# Reading a nanobody interface on Sm protein G

A tyrosine on a loop of Sm protein G, from Trichomonas vaginalis, marks one end of the site addressed here, which continues across a helix and neighbouring strands. The binder is a nanobody (VHH). Every structure and binding effect below comes from calculation, and none from experiment.

Target sequence: MSVQMTQAQPPYPELKGHLQKQVKIMLNKDREVSGILTGFDHFMNLTIRDAQIKTPYDKAPVFCNSCVIRGTMILSVETLN

Starting nanobody: QVQLQESGGGLVQAGGSLRLSCAASGSVFGINGMGWYRQAPGKQREFVAISIRGILFYAGSVKGRFTISRDNAKNTVYLQMNSLEPEDTAVYYCNVEVNGRRYWGQGTQVTVSA

Predicted structure:
Amino acid sequence: MSVQMTQAQPPYPELKGHLQKQVKIMLNKDREVSGILTGFDHFMNLTIRDAQIKTPYDKAPVFCNSCVIRGTMILSVETLN
Amino acid sequence: QVQLQESGGGLVQAGGSLRLSCAASGSVFGINGMGWYRQAPGKQREFVAISIRGILFYAGSVKGRFTISRDNAKNTVYLQMNSLEPEDTAVYYCNVEVNGRRYWGQGTQVTVSA
Repeated sequence: MSVQMTQAQPPYPELKGHLQKQVKIMLNKDREVSGILTGFDHFMNLTIRDAQIKTPYDKAPVFCNSCVIRGTMILSVETLN
Repeated sequence: QVQLQESGGGLVQAGGSLRLSCAASGSVFGINGMGWYRQAPGKQREFVAISIRGILFYAGSVKGRFTISRDNAKNTVYLQMNSLEPEDTAVYYCNVEVNGRRYWGQGTQVTVSA
């Protein structure tokens, strides 16, 4: 209580703390993406570089140099380091 | 004005589990985020997990062991902590975001003994 601020904080400091870090993103339909988080917007759309995309039915992951992940598809985000 | 009531902390042996709860009351229409931070003695407060607009964010240090969930009807956030380790010993603080403002709970002590 004693440290409560009255002014608005920047949006999503938790997401800002993930920038330029390796992340694992769980998506709907049991898909997952790992890669380096390079950006986000206020709709929670994420940009990922050096992405590795895994789906439950494919034996090999798919690689993408840069991809955009729509916020509506995201279930969770965690740092890997 | 938002009031936060935390519960569920305590003493547990390594390998054990605890479930933290934090209920928000007062001016709680439009809660955008609810989550948890922790502060161990001599360390800076660190992010643990938060739910923002339904998306769950986890720190890497709690990967696979902690699960955050919300009950929006009760304006309550939960942290299920499994496979606890002595390094998880800290005061756990609830954090809630309403209308761009962040509110903090008083904290609940979690102590994990070897």

Residues are numbered sequentially along each chain, without an antibody numbering scheme. Substitutions are always in the nanobody. Each candidate is built on and compared with the incumbent, the best design so far, which is initially the starting nanobody.

## I52K

Q: Binder I52, in CDR2, packs against target Y12. How does lysine fare there?

A: Computed binding goes down sharply. K52 still touches target Y12 and hydrogen-bonds to the backbone of target P11, while binder R102 loses target P13. The new bond probably cannot repay the cost of putting a charge in a hydrophobic spot.

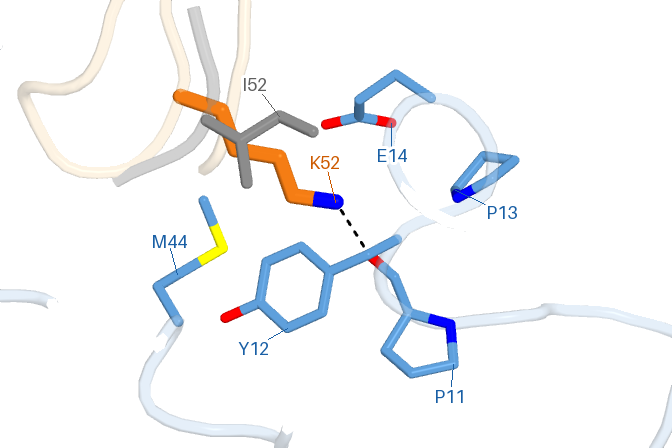
I52K beside target P11, Y12, P13, E14 and M44, with the old side chain gray, the new one orange and target residues blue. Here and below, any dashes link polar atoms that lie close in one sampled model; the discussion ignores those that don't recur across predictions.

## G54M

Q: Binder G54, in CDR2, only grazes target L75. What happens when it becomes methionine?

A: The candidate is expected to be a much weaker binder. It has no reliable docked position, so contacts offer no explanation. Glycine may allow a turn in CDR2 that other residues strain.

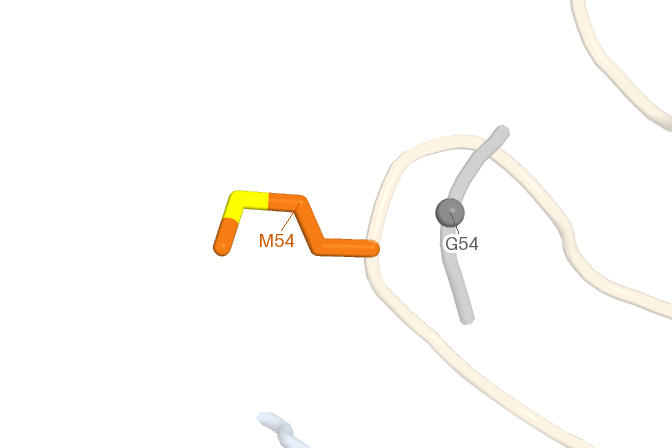
G54M, with no target residue near enough to be drawn.

## I55F

Q: Binder I55, in CDR2, rests against target M44 and I74. What does phenylalanine do here?

A: It sends computed binding far down. The model cannot place the nanobody with confidence, perhaps because a rigid ring does not fit the space that isoleucine fills.

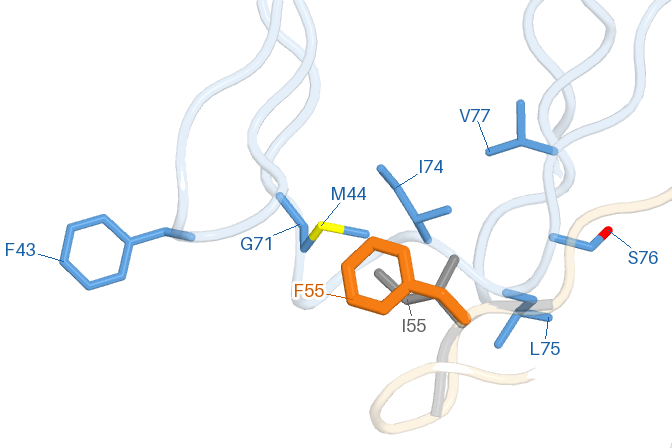
I55F laid onto the earlier pose, near target M44, G71, I74 and V77.

## I55W

Q: What if the same isoleucine, lying against target M44 and I74, becomes tryptophan?

A: A far weaker binder is expected. Again no dependable pose emerges, which supports the inference that this hydrophobic spot has little room for aromatic bulk.

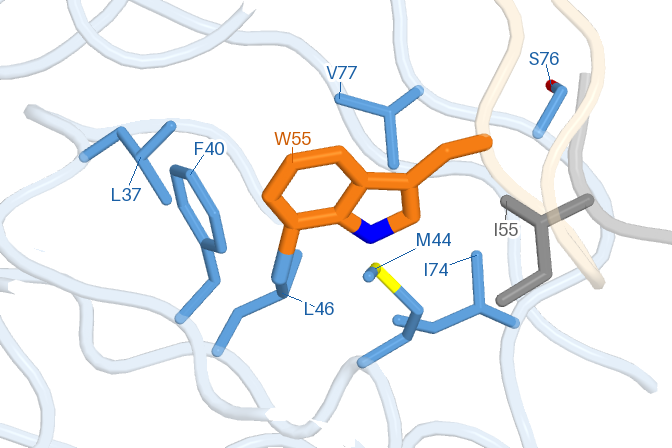
I55W with target L37, F40, M44, L46 and I74.

## L56I

Q: Binder L56, in CDR2, forms backbone hydrogen bonds with target L75 and V77 and touches target S76. How does its isomer isoleucine compare?

A: Computed binding goes down. I56 keeps only the bond to target V77, and the whole pose shifts. Binder G33 and I50 gain contact with target Y12, but binder R53 loses its hydrogen bond to that tyrosine and binder Y58 loses its backbone bond to target V77. This wider rearrangement may matter more than the side chain itself.

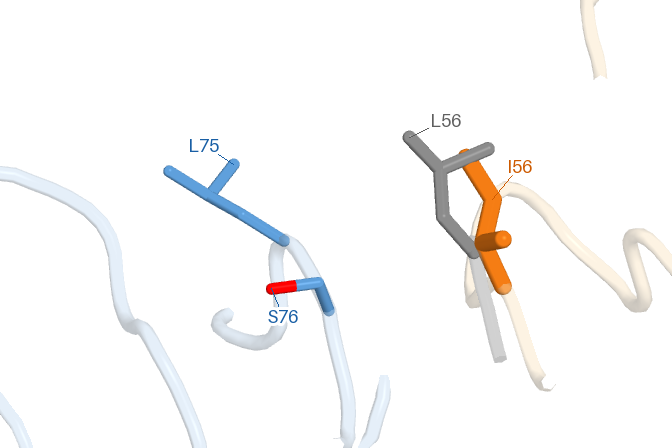
L56I next to target L75 and S76.

## G33A/Y58R/E97S

Q: Binder Y58, in CDR2, pairs its backbone with target V77 and T79, while G33 in CDR1 and E97 in CDR3 make no lasting contact. What follows from changing them to arginine, alanine and serine, respectively?

A: This candidate is expected to be a stronger binder and becomes the incumbent, carrying all three substitutions forward. R58 forms a salt bridge with target E78 and keeps the backbone bond to target V77, though not to T79. A33 brushes target Y12, and S97 has no stable contact. Removing an acid from a face that meets target E14 may also help, but no single substitution can be credited.

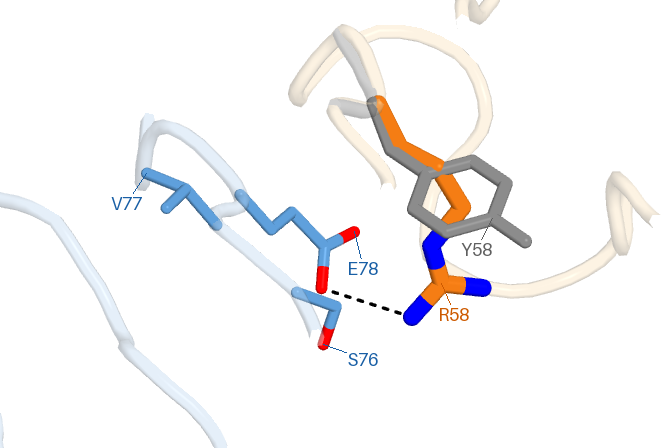
Y58R alongside target S76, V77 and E78.

## I52M

Q: In the incumbent, binder I52 touches target Y12 and M44. What is the effect of methionine?

A: A weaker binder is expected. M52 keeps both contacts and adds target L15, while binder N32, F47 and L56 lose contacts with target Y12, E14 and S76, respectively. Since lysine also does poorly, the position may prefer a compact, branched side chain to a long, flexible one.

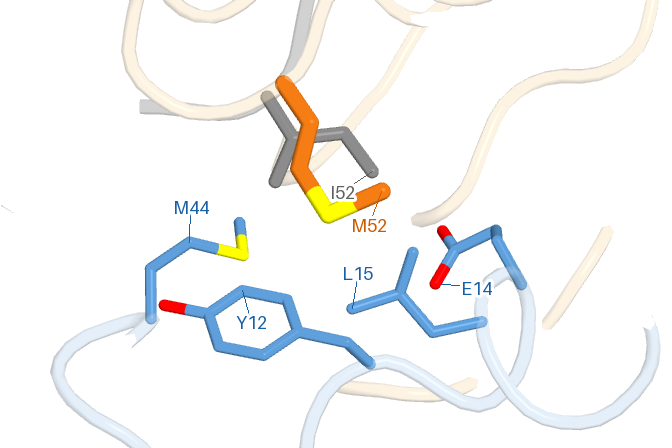
I52M among target Y12, E14, L15 and M44.

## F57W

Q: Binder F57, in CDR2, sits among target L15, H18, M44 and V77. How does tryptophan fare in its place?

A: Computed binding goes up, and W57 joins the incumbent. It keeps those contacts, reaches target L37 and L46, and hydrogen-bonds to target T79, although binder Y37 loses its hold on target E14. The larger ring probably fills the hydrophobic pocket between helix and strands more completely, while its NH offers a donor that phenylalanine lacks.

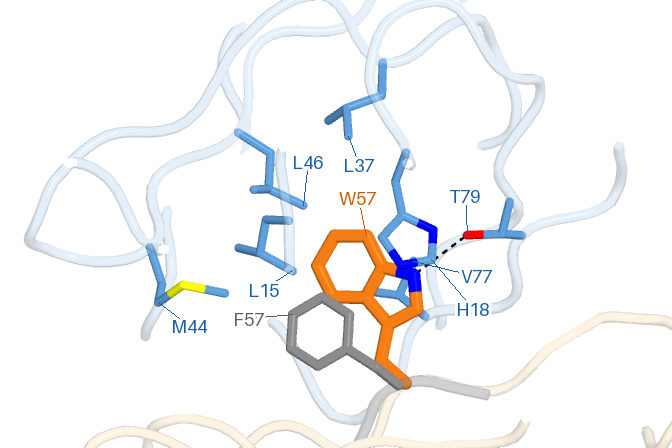
F57W surrounded by target L15, H18, L37, M44, L46, V77 and T79.

## G54L/I55V/G100L

Q: Binder G54 grazes target L75, I55 contacts target M44, I74 and S76, and G100 in CDR3 skims target P13. What comes of replacing both glycines with leucine and the isoleucine with valine?

A: Computed binding goes down steeply. L54 hardly meets the target, V55 loses target S76, and L100 finds no lasting partner. Binder R53 also slips off target Y12 and M44. Losing G54 is a plausible cause, given G54M, but the three effects cannot be separated.

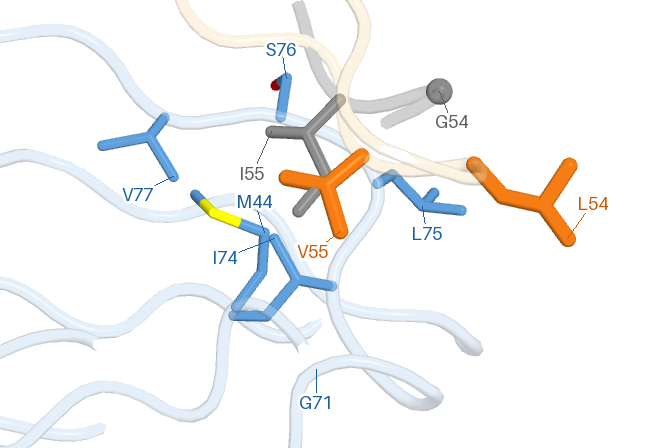
I55V and G54L near target M44, G71, I74, L75 and S76.

## S97K

Q: In the current incumbent, binder S97 hydrogen-bonds to target E14. What does a positively charged lysine do there?

A: It is expected to make a much weaker binder. K97 only brushes target P13 and E14, forming no salt bridge, and binder A33 loses its contact with target E14. Lysine is probably too long for a spot where serine's hydroxyl already reaches the acid.

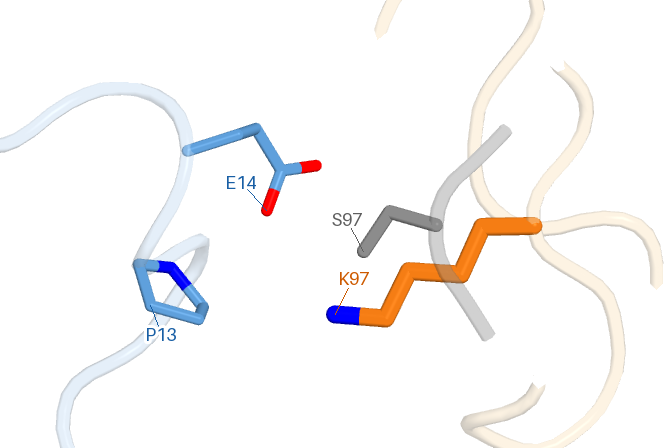
S97K facing target P13 and E14.

## I55V/W57F/R58Y

Q: Binder I55 touches target M44, I74 and S76, W57 occupies the pocket around target L15 and L46, and R58 pairs its backbone with target V77 and T79. How do valine, phenylalanine and tyrosine compare?

A: Computed binding goes down by a wide margin. V55 loses target S76, and F57 gives up target L37, L46 and the hydrogen bond to T79. Y58 preserves the backbone pairing and adds contacts with target H18 and E78. A less well filled pocket likely contributes, since F57W alone helps, though the other substitutions may share responsibility.

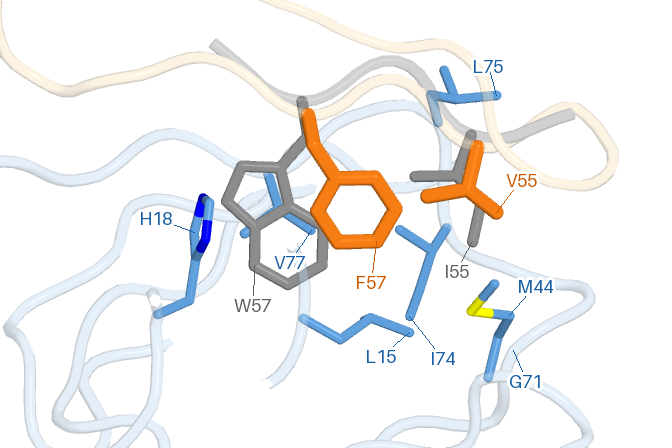
W57F and I55V with target L15, H18, M44, I74 and V77.

## L56I

Q: Binder L56 still makes backbone bonds with target L75 and V77. What does isoleucine do now that A33, W57, R58 and S97 are present?

A: Computed binding stays about level, and the incumbent keeps leucine. I56 again loses the bond to target L75, but the other contacts hold. That bond therefore seems dispensable here, and the earlier penalty may have come from the shifted pose.

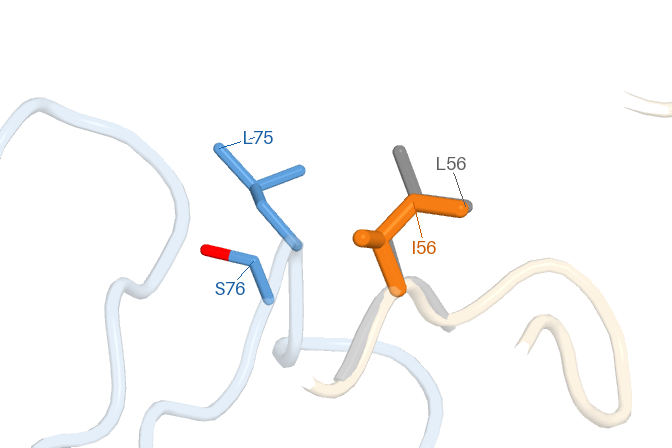
L56I beside target L75 and S76.

## A59L

Q: Binder A59, in CDR2, lightly touches target E78 and T79. How does the larger leucine fare?

A: The candidate is expected to be a weaker binder. L59 merely skims target T79 and N81, so the extra bulk brings no real packing. The contacts do not otherwise explain the loss.

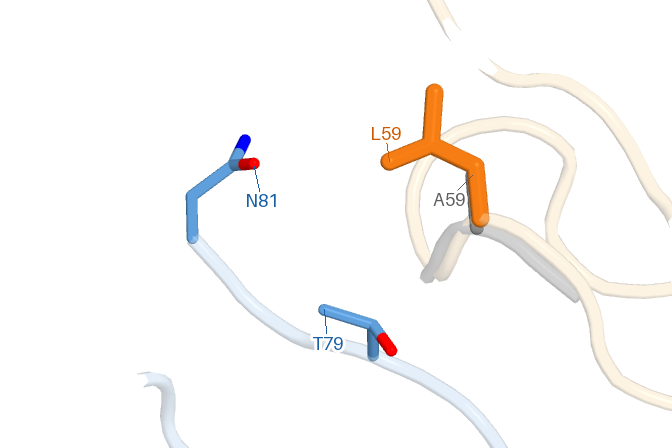
A59L near target T79 and N81.

## W57Q

Q: Binder W57 contacts target L15, H18, L37, M44, L46 and V77 and hydrogen-bonds to target T79. What happens with glutamine?

A: Down goes computed binding, and by a lot. No convincing pose remains. Glutamine can donate a hydrogen bond, but it presumably cannot replace a broad ring in a largely nonpolar pocket.

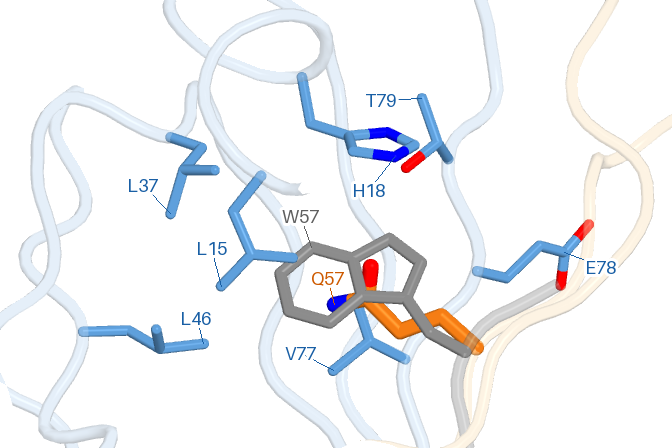
W57Q laid onto the earlier pose, among target L15, H18, L37, L46, V77 and T79.

## G54S/L56I/W57N

Q: Binder G54 grazes target L75, L56 pairs with target L75 and V77, and W57 fills the pocket. What results from serine, isoleucine and asparagine at these positions?

A: A far weaker binder is expected, and its placement is uncertain. L56I alone is neutral in this incumbent, so suspicion falls on the lost glycine and the small polar residue at 57, without distinguishing between them.

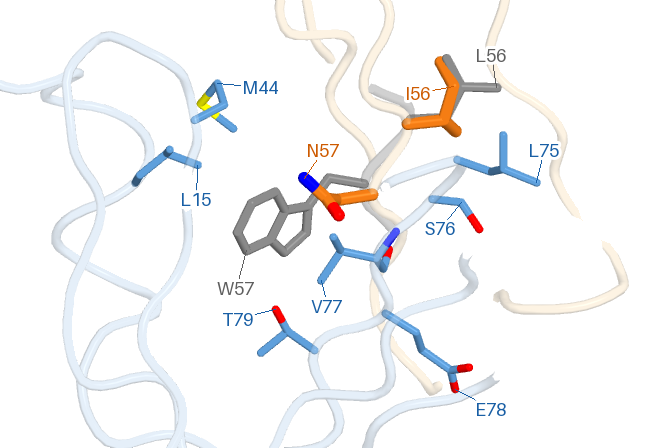
W57N and L56I laid onto the earlier pose, near target L15, M44, L75, S76 and V77.

## R58F

Q: Binder R58 makes backbone hydrogen bonds with target V77 and T79. What does phenylalanine change?

A: Computed binding goes up, and this candidate becomes the incumbent. F58 keeps both backbone bonds and adds no contact. Binder K63 loses a salt bridge with target E78 but also escapes the like charge of target K24. The contacts leave the gain largely unexplained, although phenylalanine's liking for strands may steady the pairing. A positive charge at 58 appears unnecessary.

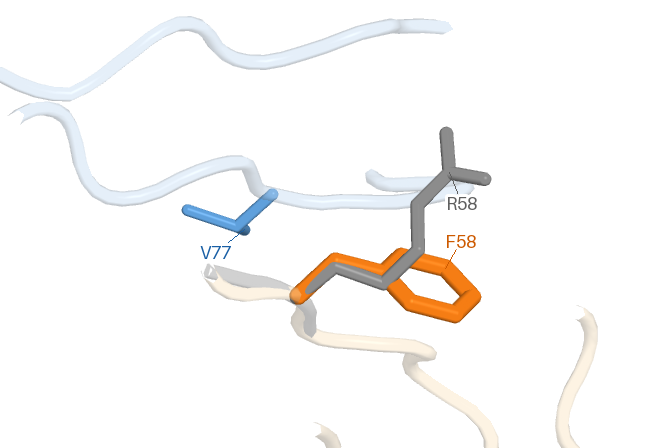
R58F next to target V77.

## I55Y/L56T/W57Y

Q: Binder I55 lies against target M44 and I74, L56 pairs with target L75 and V77, and W57 occupies the pocket. How do tyrosine, threonine and tyrosine perform there?

A: Computed binding goes down heavily, and the model settles on no trustworthy pose. A ring at 55 echoes I55F and I55W, and tyrosine at 57 may underfill the pocket, but these effects are not isolated.

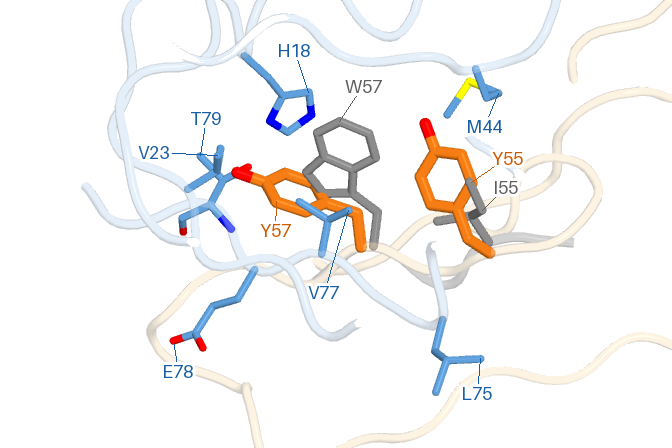
W57Y and I55Y laid onto the earlier pose, near target H18, V23, M44, L75, V77 and T79.

## The resulting design

The best design is G33A/F57W/Y58F/E97S relative to the start. It is expected to be a much stronger binder than the starting nanobody, and its interface is modelled with confidence.

Final nanobody: QVQLQESGGGLVQAGGSLRLSCAASGSVFGINAMGWYRQAPGKQREFVAISIRGILWFAGSVKGRFTISRDNAKNTVYLQMNSLEPEDTAVYYCNVSVNGRRYWGQGTQVTVSA

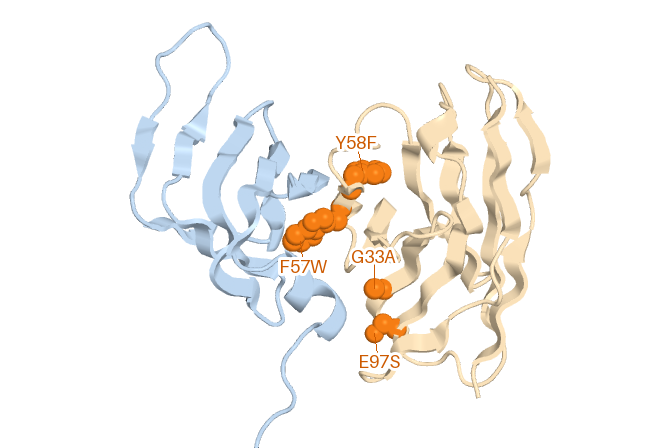
The whole final complex, with the target pale blue, the binder pale orange and side chains that differ from the start as orange spheres.

## What this target wants

The predictions favor a CDR2 that extends the target's sheet, with binder L56, F58 and the adjoining framework G60 making backbone bonds to target L75, V77 and T79. Phenylalanine does better than arginine at 58. Beside it, tryptophan at 57 is the preferred anchor, filling the pocket of target L15, H18, L37, M44, L46 and V77 and hydrogen-bonding to target T79.

Isoleucine is favored at binder 52, against target Y12, L15 and M44, and at 55, against target M44 and I74. Small residues suit the region around target E14, where binder A33 packs and S97 makes a hydrogen bond, though alanine's own contribution is untested.

The predictions argue against long, flexible side chains at binder 52, replacing G54, aromatic rings at 55, polar amides at 57, leucine at 59 and lysine at 97.